The target is a sigma-70 family RNA polymerase sigma factor from the PVC group.

Target sequence: MQSRHEQFADLFILCQDRVYAYVVSLLARRADAEEVFQQTSMILWRKWDEFSPGGDQAGDFVRWACGIAHFEVMNHLRKAERRVVALDRDVMDLIAAEQLQLHDELSERRAALEHCLGQLPPRQRELLESAYAGVEPIKDIARRLGQTANAAYVALRRIRHAVADCITRRVARGAE

Starting minibinder sequence: MNKKERKLFNKLKLAEIPFDEGKEELKEIAEKMGEFSSAEEILEYLAEELKKVSPSVRKKVIKIYLLMVDLIVKIERE

All structures and binding effects described here are computed predictions, not experimental measurements.

The first mutant combines p.Glu40Ala and p.Ile62Val. Binder Glu40, in helix 3, rests against target Ala28 and Arg29, while Ile62, in binder helix 4, meets target Leu94, Glu98 and Leu102. Predicted binding is essentially unaffected, so the starting design remains the running best. Ala40 has no lasting contact, and Val62 trades target Leu102 for Ile95, suggesting that a smaller hydrophobic side chain can serve here.

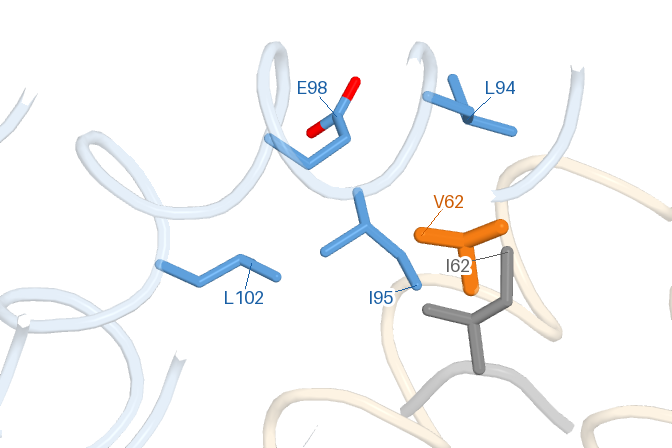
The p.Ile62Val swap, with the old side chain gray, the new one orange, and target Leu94, Ile95, Glu98 and Leu102 blue. Here and below, any dashes link polar atoms that lie close in one sampled model; the text follows the consensus of the predictions, so the two can differ.

Next, p.Ala15Leu and p.Ile17Leu alter a helix 1 residue touching target Leu113 and a loop residue touching target Arg160. The predicted affinity exceeds that of the running best, and both swaps are kept. Binder Leu15 still meets target Leu113, while Leu17 has no stable partner. Leucine may cover the hydrophobic patch better than alanine, though neither swap is tested alone.

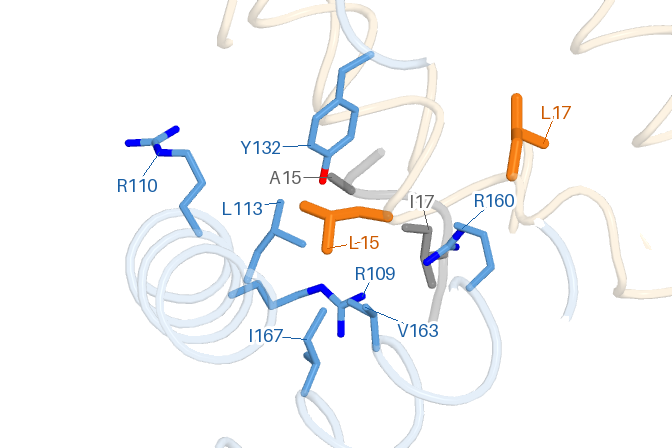
The p.Ala15Leu and p.Ile17Leu swaps near target Leu113 and Arg160.

The swaps p.Glu40Met, p.Tyr65Val and p.Leu67Met come together. Binder Glu40 now forms a salt bridge with target Arg30, Tyr65 hydrogen-bonds to the target's Ser25 backbone and touches its Ile95, and binder Leu67 meets target Leu106. Carrying these, the binder is greatly impaired in modelled binding, and they are dropped. No reliable pose emerges. Losing tyrosine's ring and hydroxyl is a plausible cause.

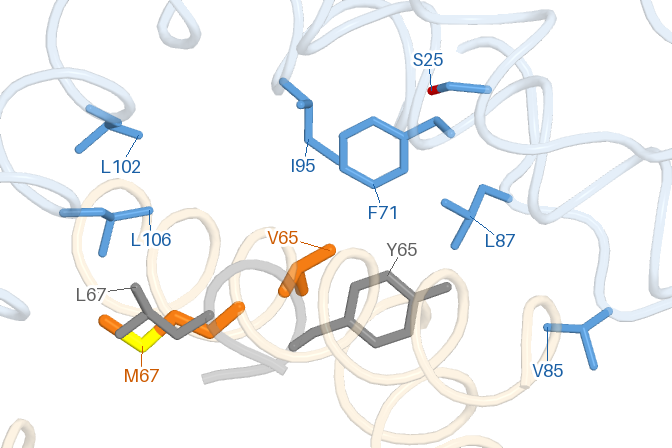
The p.Tyr65Val and p.Leu67Met swaps near target Ser25, Ile95 and Leu106.

With p.Asn10Asp, p.Glu16Gln and p.Val69Leu, the binder replaces an asparagine against target Tyr132, a glutamate paired with target Arg109, and a helix 4 valine nestled among target Ala21, Val24 and Ser25. In the prediction this looks like a much worse binder than the running best, and it is set aside. Its placement is uncertain, so crowding by leucine and loss of the charge pair are only possibilities.

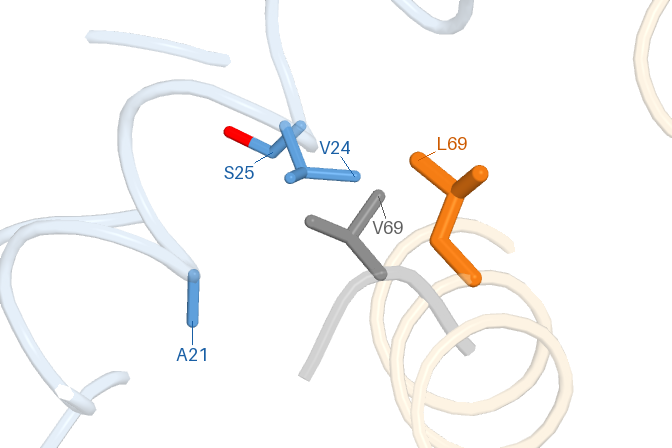
The p.Val69Leu swap beside target Ala21, Val24 and Ser25.

The swaps p.Asp20His, p.Glu44Ile and p.Asp70Val remove acidic side chains. The first grazes target Arg157, the second grazes target Arg29, and the third currently has no regular partner. Predicted binding persists about unchanged, and the running best stays. Binder Ile44 meets target Val85, Val70 brushes target Leu102 and Leu106, and binder His20 stays free. These acids appear dispensable in this background.

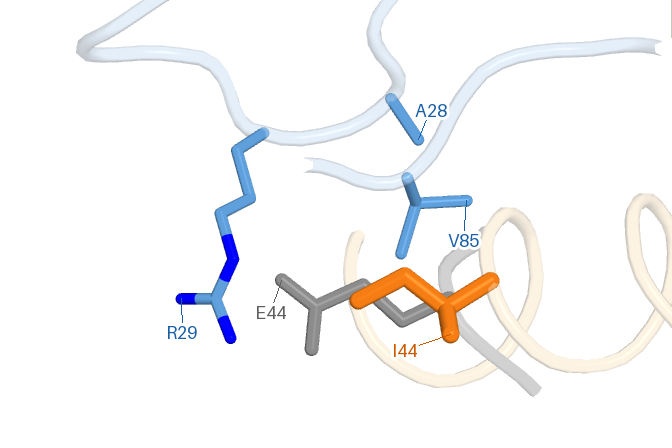
The p.Glu44Ile swap near target Ala28, Arg29 and Val85.

The pair p.Glu40Tyr and p.Val69Glu revisits the salt bridge to target Arg30 and the valine against target Ala21, Val24 and Ser25. The modelled mutant behaves as a severely compromised binder and is discarded. It finds no dependable pose. Burying a charge on that largely nonpolar patch is probably costly, although the tyrosine may contribute.

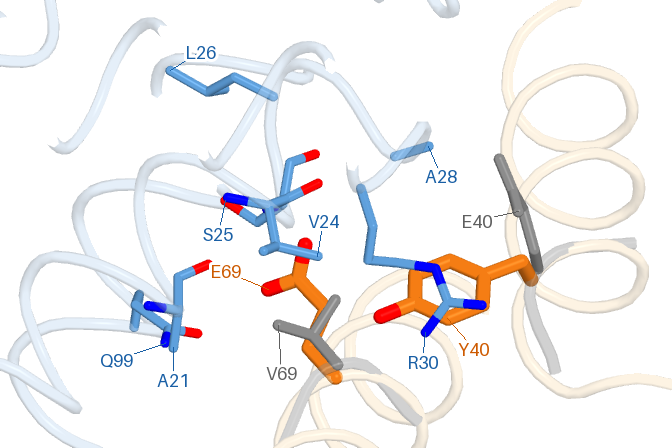
The p.Glu40Tyr and p.Val69Glu swaps laid onto the earlier pose, near target Ala21, Val24, Ser25 and Arg30.

Here p.Ala39Leu and p.Lys74Glu are examined. Binder Ala39 makes no lasting contact, while Lys74, in helix 4, lies near the similarly positive target Arg110. Predicted binding is enhanced, and both swaps carry forward. Binder Glu74 forms a salt bridge with that arginine, whereas Leu39 remains unengaged. Turning repulsion into attraction is the likeliest explanation.

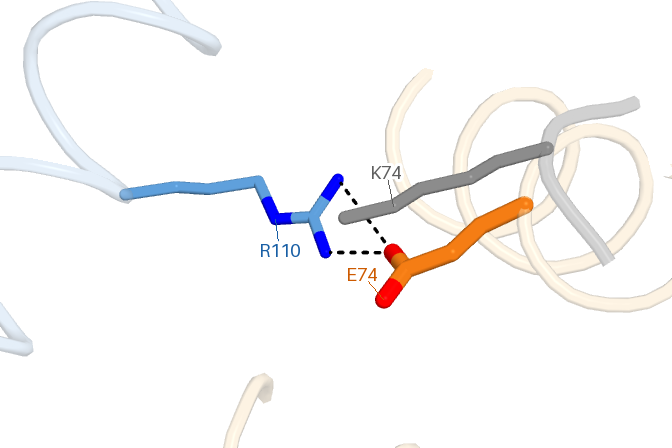
The p.Lys74Glu swap beside target Arg110.

In helix 1, p.Lys7Arg changes a residue without a regular partner, and p.Lys11Leu changes one salt-bridged to target Glu114. The computed affinity trails that of the running best by a wide margin, so neither is kept. Binder Arg7 stays free and Leu11 only skims target Leu113, which points to the lost salt bridge.

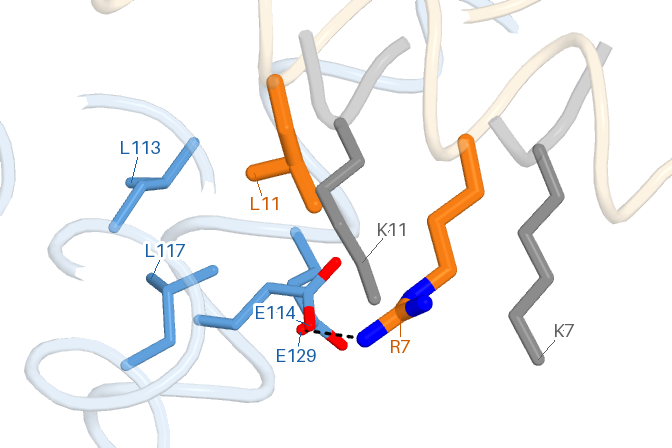
The p.Lys11Leu and p.Lys7Arg swaps near target Leu113, Glu114 and Leu117.

Another mutant joins p.Leu15Ala, p.Lys23Glu and p.Leu67Glu. Binder Leu15 lies against target Arg109, Arg110 and Leu113, binder Leu67 meets target Leu106 and Arg110, and the binder's loop residue Lys23 is unengaged. Carrying these, the binder is impaired in predicted binding, and the running best stands. Ala15 retains only target Leu113, and Glu67 only target Leu106. The leucines may help by covering the arginines' hydrocarbon stems.

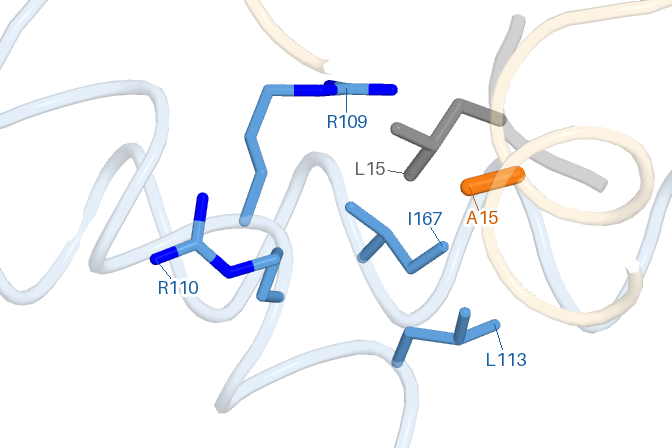
The p.Leu15Ala swap near target Arg109, Arg110 and Leu113.

The swaps p.Lys11Leu and p.Glu16Asn replace helix 1 residues paired with target Glu114 and Arg109, respectively. As modelled, this looks like a far worse binder than the running best, and it is dropped. Binder Leu11 settles on target Leu113, while Asn16 finds no steady partner. Hydrophobic contact apparently does not repay the missing salt bridges.

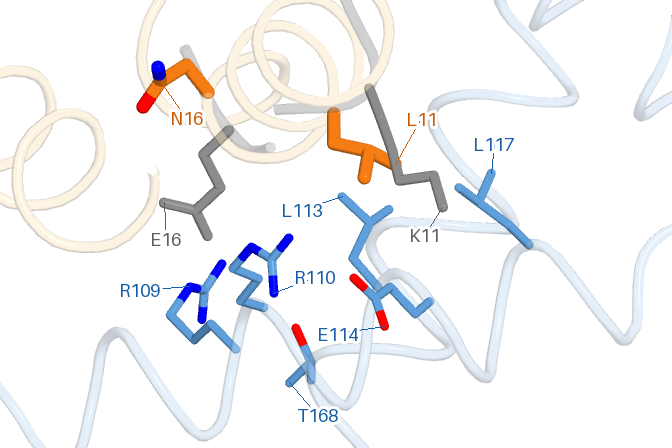
The p.Lys11Leu and p.Glu16Asn swaps near target Arg109, Leu113 and Glu114.

Next come p.Leu14His and p.Leu43Trp. Binder Leu14 sits among target Leu113, Leu117, Leu128 and Tyr132, and binder Leu43 touches target Ala28. Binding is predicted to deteriorate sharply, and neither swap is retained. The binder shifts: Trp43 spreads over target residues including Leu26, Val85 and Leu87, but binder His14 disengages and Lys11 loses its salt bridge. Histidine may be too polar for the pocket, or tryptophan may lever the binder aside.

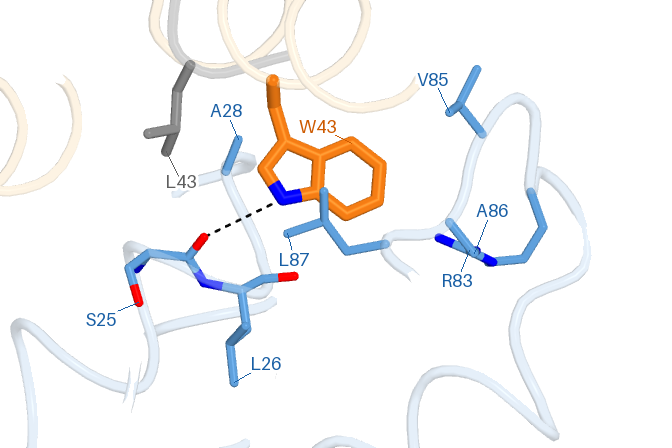
The p.Leu43Trp swap near target Leu26, Ala28, Val85 and Leu87, with the earlier binder laid onto the mutant's pose.

The swaps p.Glu16Tyr, p.Glu40Met and p.Leu66Met alter, respectively, a salt bridge to target Arg109, a hydrogen bond to the target's Arg30 backbone, and a contact with target Leu102. The mutant behaves computationally as a compromised binder and is left behind. Tyr16 hydrogen-bonds to target Arg109, Met40 lies on target Arg29 and Arg30, and binder Met66 moves to target Ser25 and Ile95. A neutral hydrogen bond may substitute poorly for a charge pair, but the swaps cannot be separated.

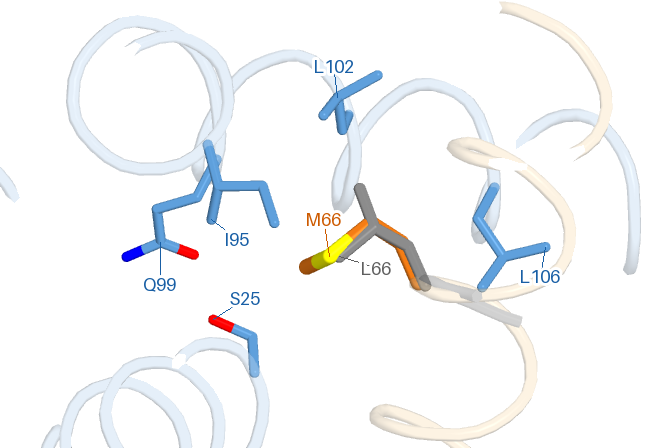
The p.Leu66Met swap near target Ser25, Ile95 and Leu102.

With p.Lys13Val and p.Glu16Asp, helix 1 exchanges a lysine against target Tyr132 and the glutamate paired with target Arg109. The expected affinity falls far below that of the running best, which stays. The pose moves, with Val13 on target Leu113 and Asp16 just reaching target Arg160. Aspartate keeps the charge but may be too short for the original pairing.

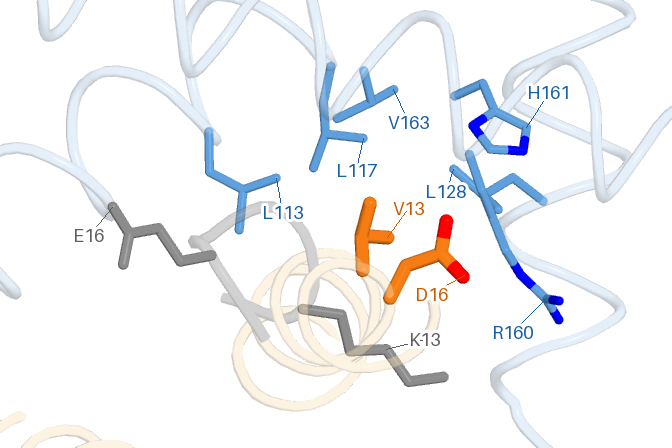
The p.Lys13Val and p.Glu16Asp swaps near target Leu113 and Arg160, with the earlier binder laid onto the mutant's pose.

The swaps p.Lys7Arg, p.Lys27Phe and p.Ile72Phe affect helices 1, 2 and 4, at residues currently lacking stable target contacts. Carrying them, the binder is improved in predicted binding and becomes the running best. Of these, only Phe72 reaches the target, at its Val24 and Arg30. The ring may add useful packing, though the other swaps could act indirectly.

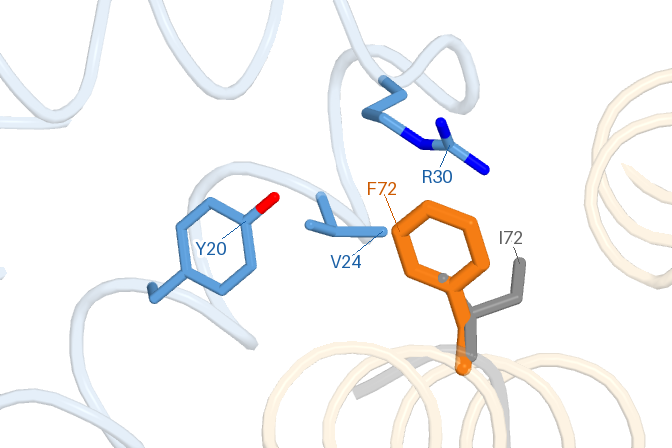
The p.Ile72Phe swap near target Tyr20, Val24 and Arg30.

The pair p.Glu40Ser and p.Leu67Phe changes residues that hydrogen-bond to the target's Arg30 backbone and touch its Leu106, respectively. In the model this looks like a much poorer binder than the running best, and it is rejected. Binder Ser40 loses contact, Phe67 stays on target Leu106, and Glu44 loses a salt bridge to target Arg29. Since alanine was tolerated at position 40, the bulky ring is the likelier culprit.

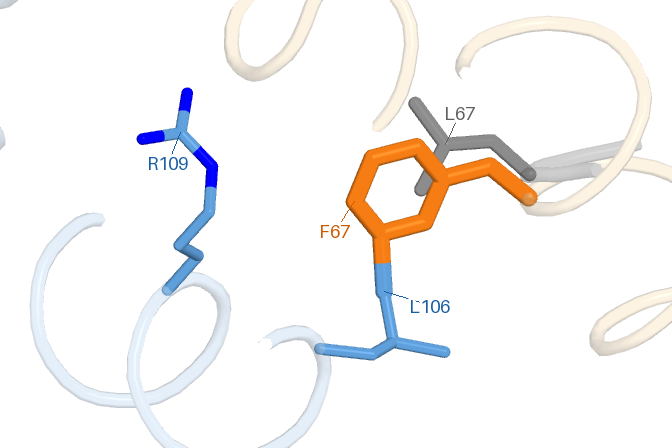
The p.Leu67Phe swap near target Leu106 and Arg109.

Now p.Glu48Arg, at an unengaged helix 3 position, accompanies p.Ile62Val, where isoleucine touches target Val91 and Leu94. Binding is expected to persist roughly unchanged, and neither swap is adopted. Binder Arg48 remains free and Val62 keeps target Leu94, again suggesting some latitude in size.

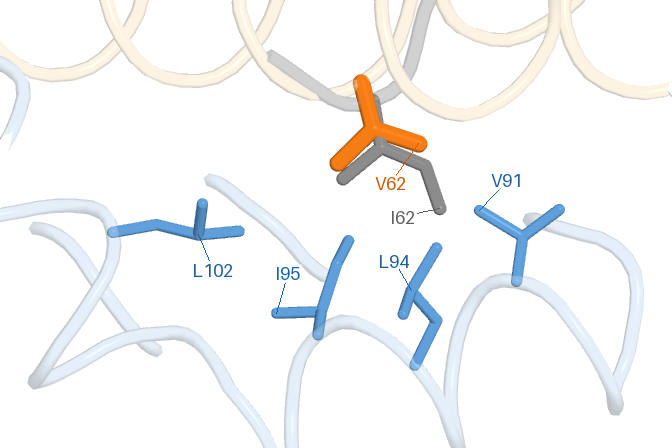
The p.Ile62Val swap near target Val91 and Leu94.

The swaps p.Lys23Glu, p.Lys59Glu and p.Phe72Leu are combined. Binder Lys23 is free, Lys59 pairs with target Glu98 and touches target Leu102, and binder Phe72 meets target Val24 and Arg30. The mutant behaves as an improved binder in the prediction, and all are kept. None of the new side chains holds a steady contact, although binder Tyr65 gains target Ala28. The contacts do not explain the gain, and the Phe72 ring appears dispensable.

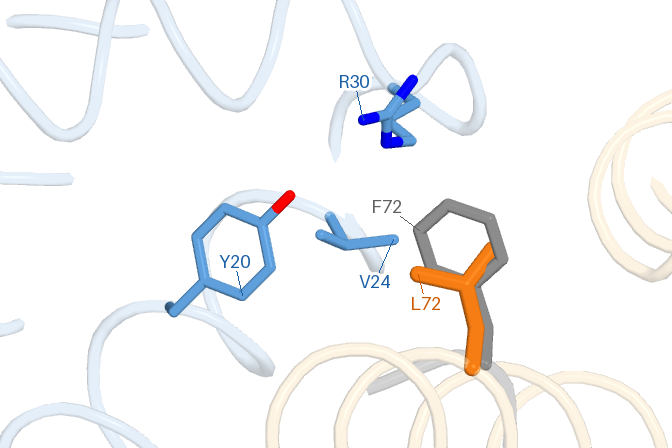
The p.Phe72Leu swap near target Tyr20, Val24 and Arg30.

This mutant is the overall best, predicted to bind far better than the start and with a confidently modelled interface. It carries p.Lys7Arg, p.Ala15Leu, p.Ile17Leu, p.Lys23Glu, p.Lys27Phe, p.Ala39Leu, p.Lys59Glu, p.Ile72Leu and p.Lys74Glu.

Final sequence: MNKKERRLFNKLKLLELPFDEGEEELFEIAEKMGEFSSLEEILEYLAEELKKVSPSVREKVIKIYLLMVDLLVEIERE

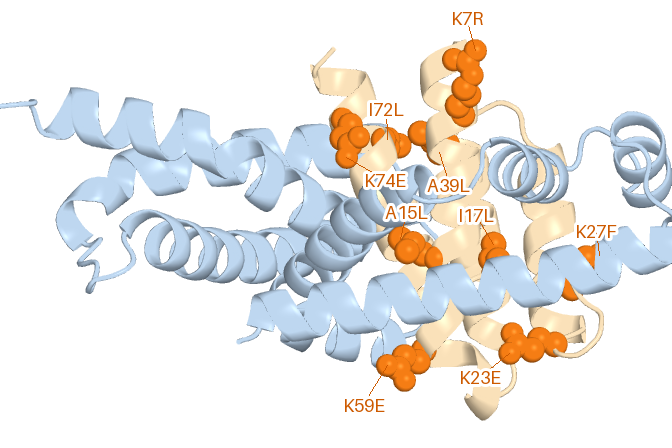
The final complex, with the target pale blue, the binder pale orange, and side chains that differ from the start as orange spheres.

The predictions favor a binder that grips this target mainly through helices 1 and 4, using hydrophobic contacts bordered by complementary charges. Because the swaps came in groups, each preference is an inference. In helix 1, they favor leucines at 14 and 15 on the patch around target Leu113, flanked by Lys11 for target Glu114 and the full reach of Glu16 for target Arg109.

In helix 4, they favor Tyr65 at the target's Ser25 backbone, Leu66 and Leu67 against target Leu102 and Leu106, a compact nonpolar residue at 69 against target Ala21 and Val24, and an acid at 74 facing target Arg110. Binder position 62 accepts isoleucine or valine, and position 72 need not be aromatic. The predictions argue against breaking the helix 1 salt bridges, shrinking binder Leu15 or Tyr65, placing polar side chains at 14, 67 or 69, and adding bulk at 43, 67 or 69.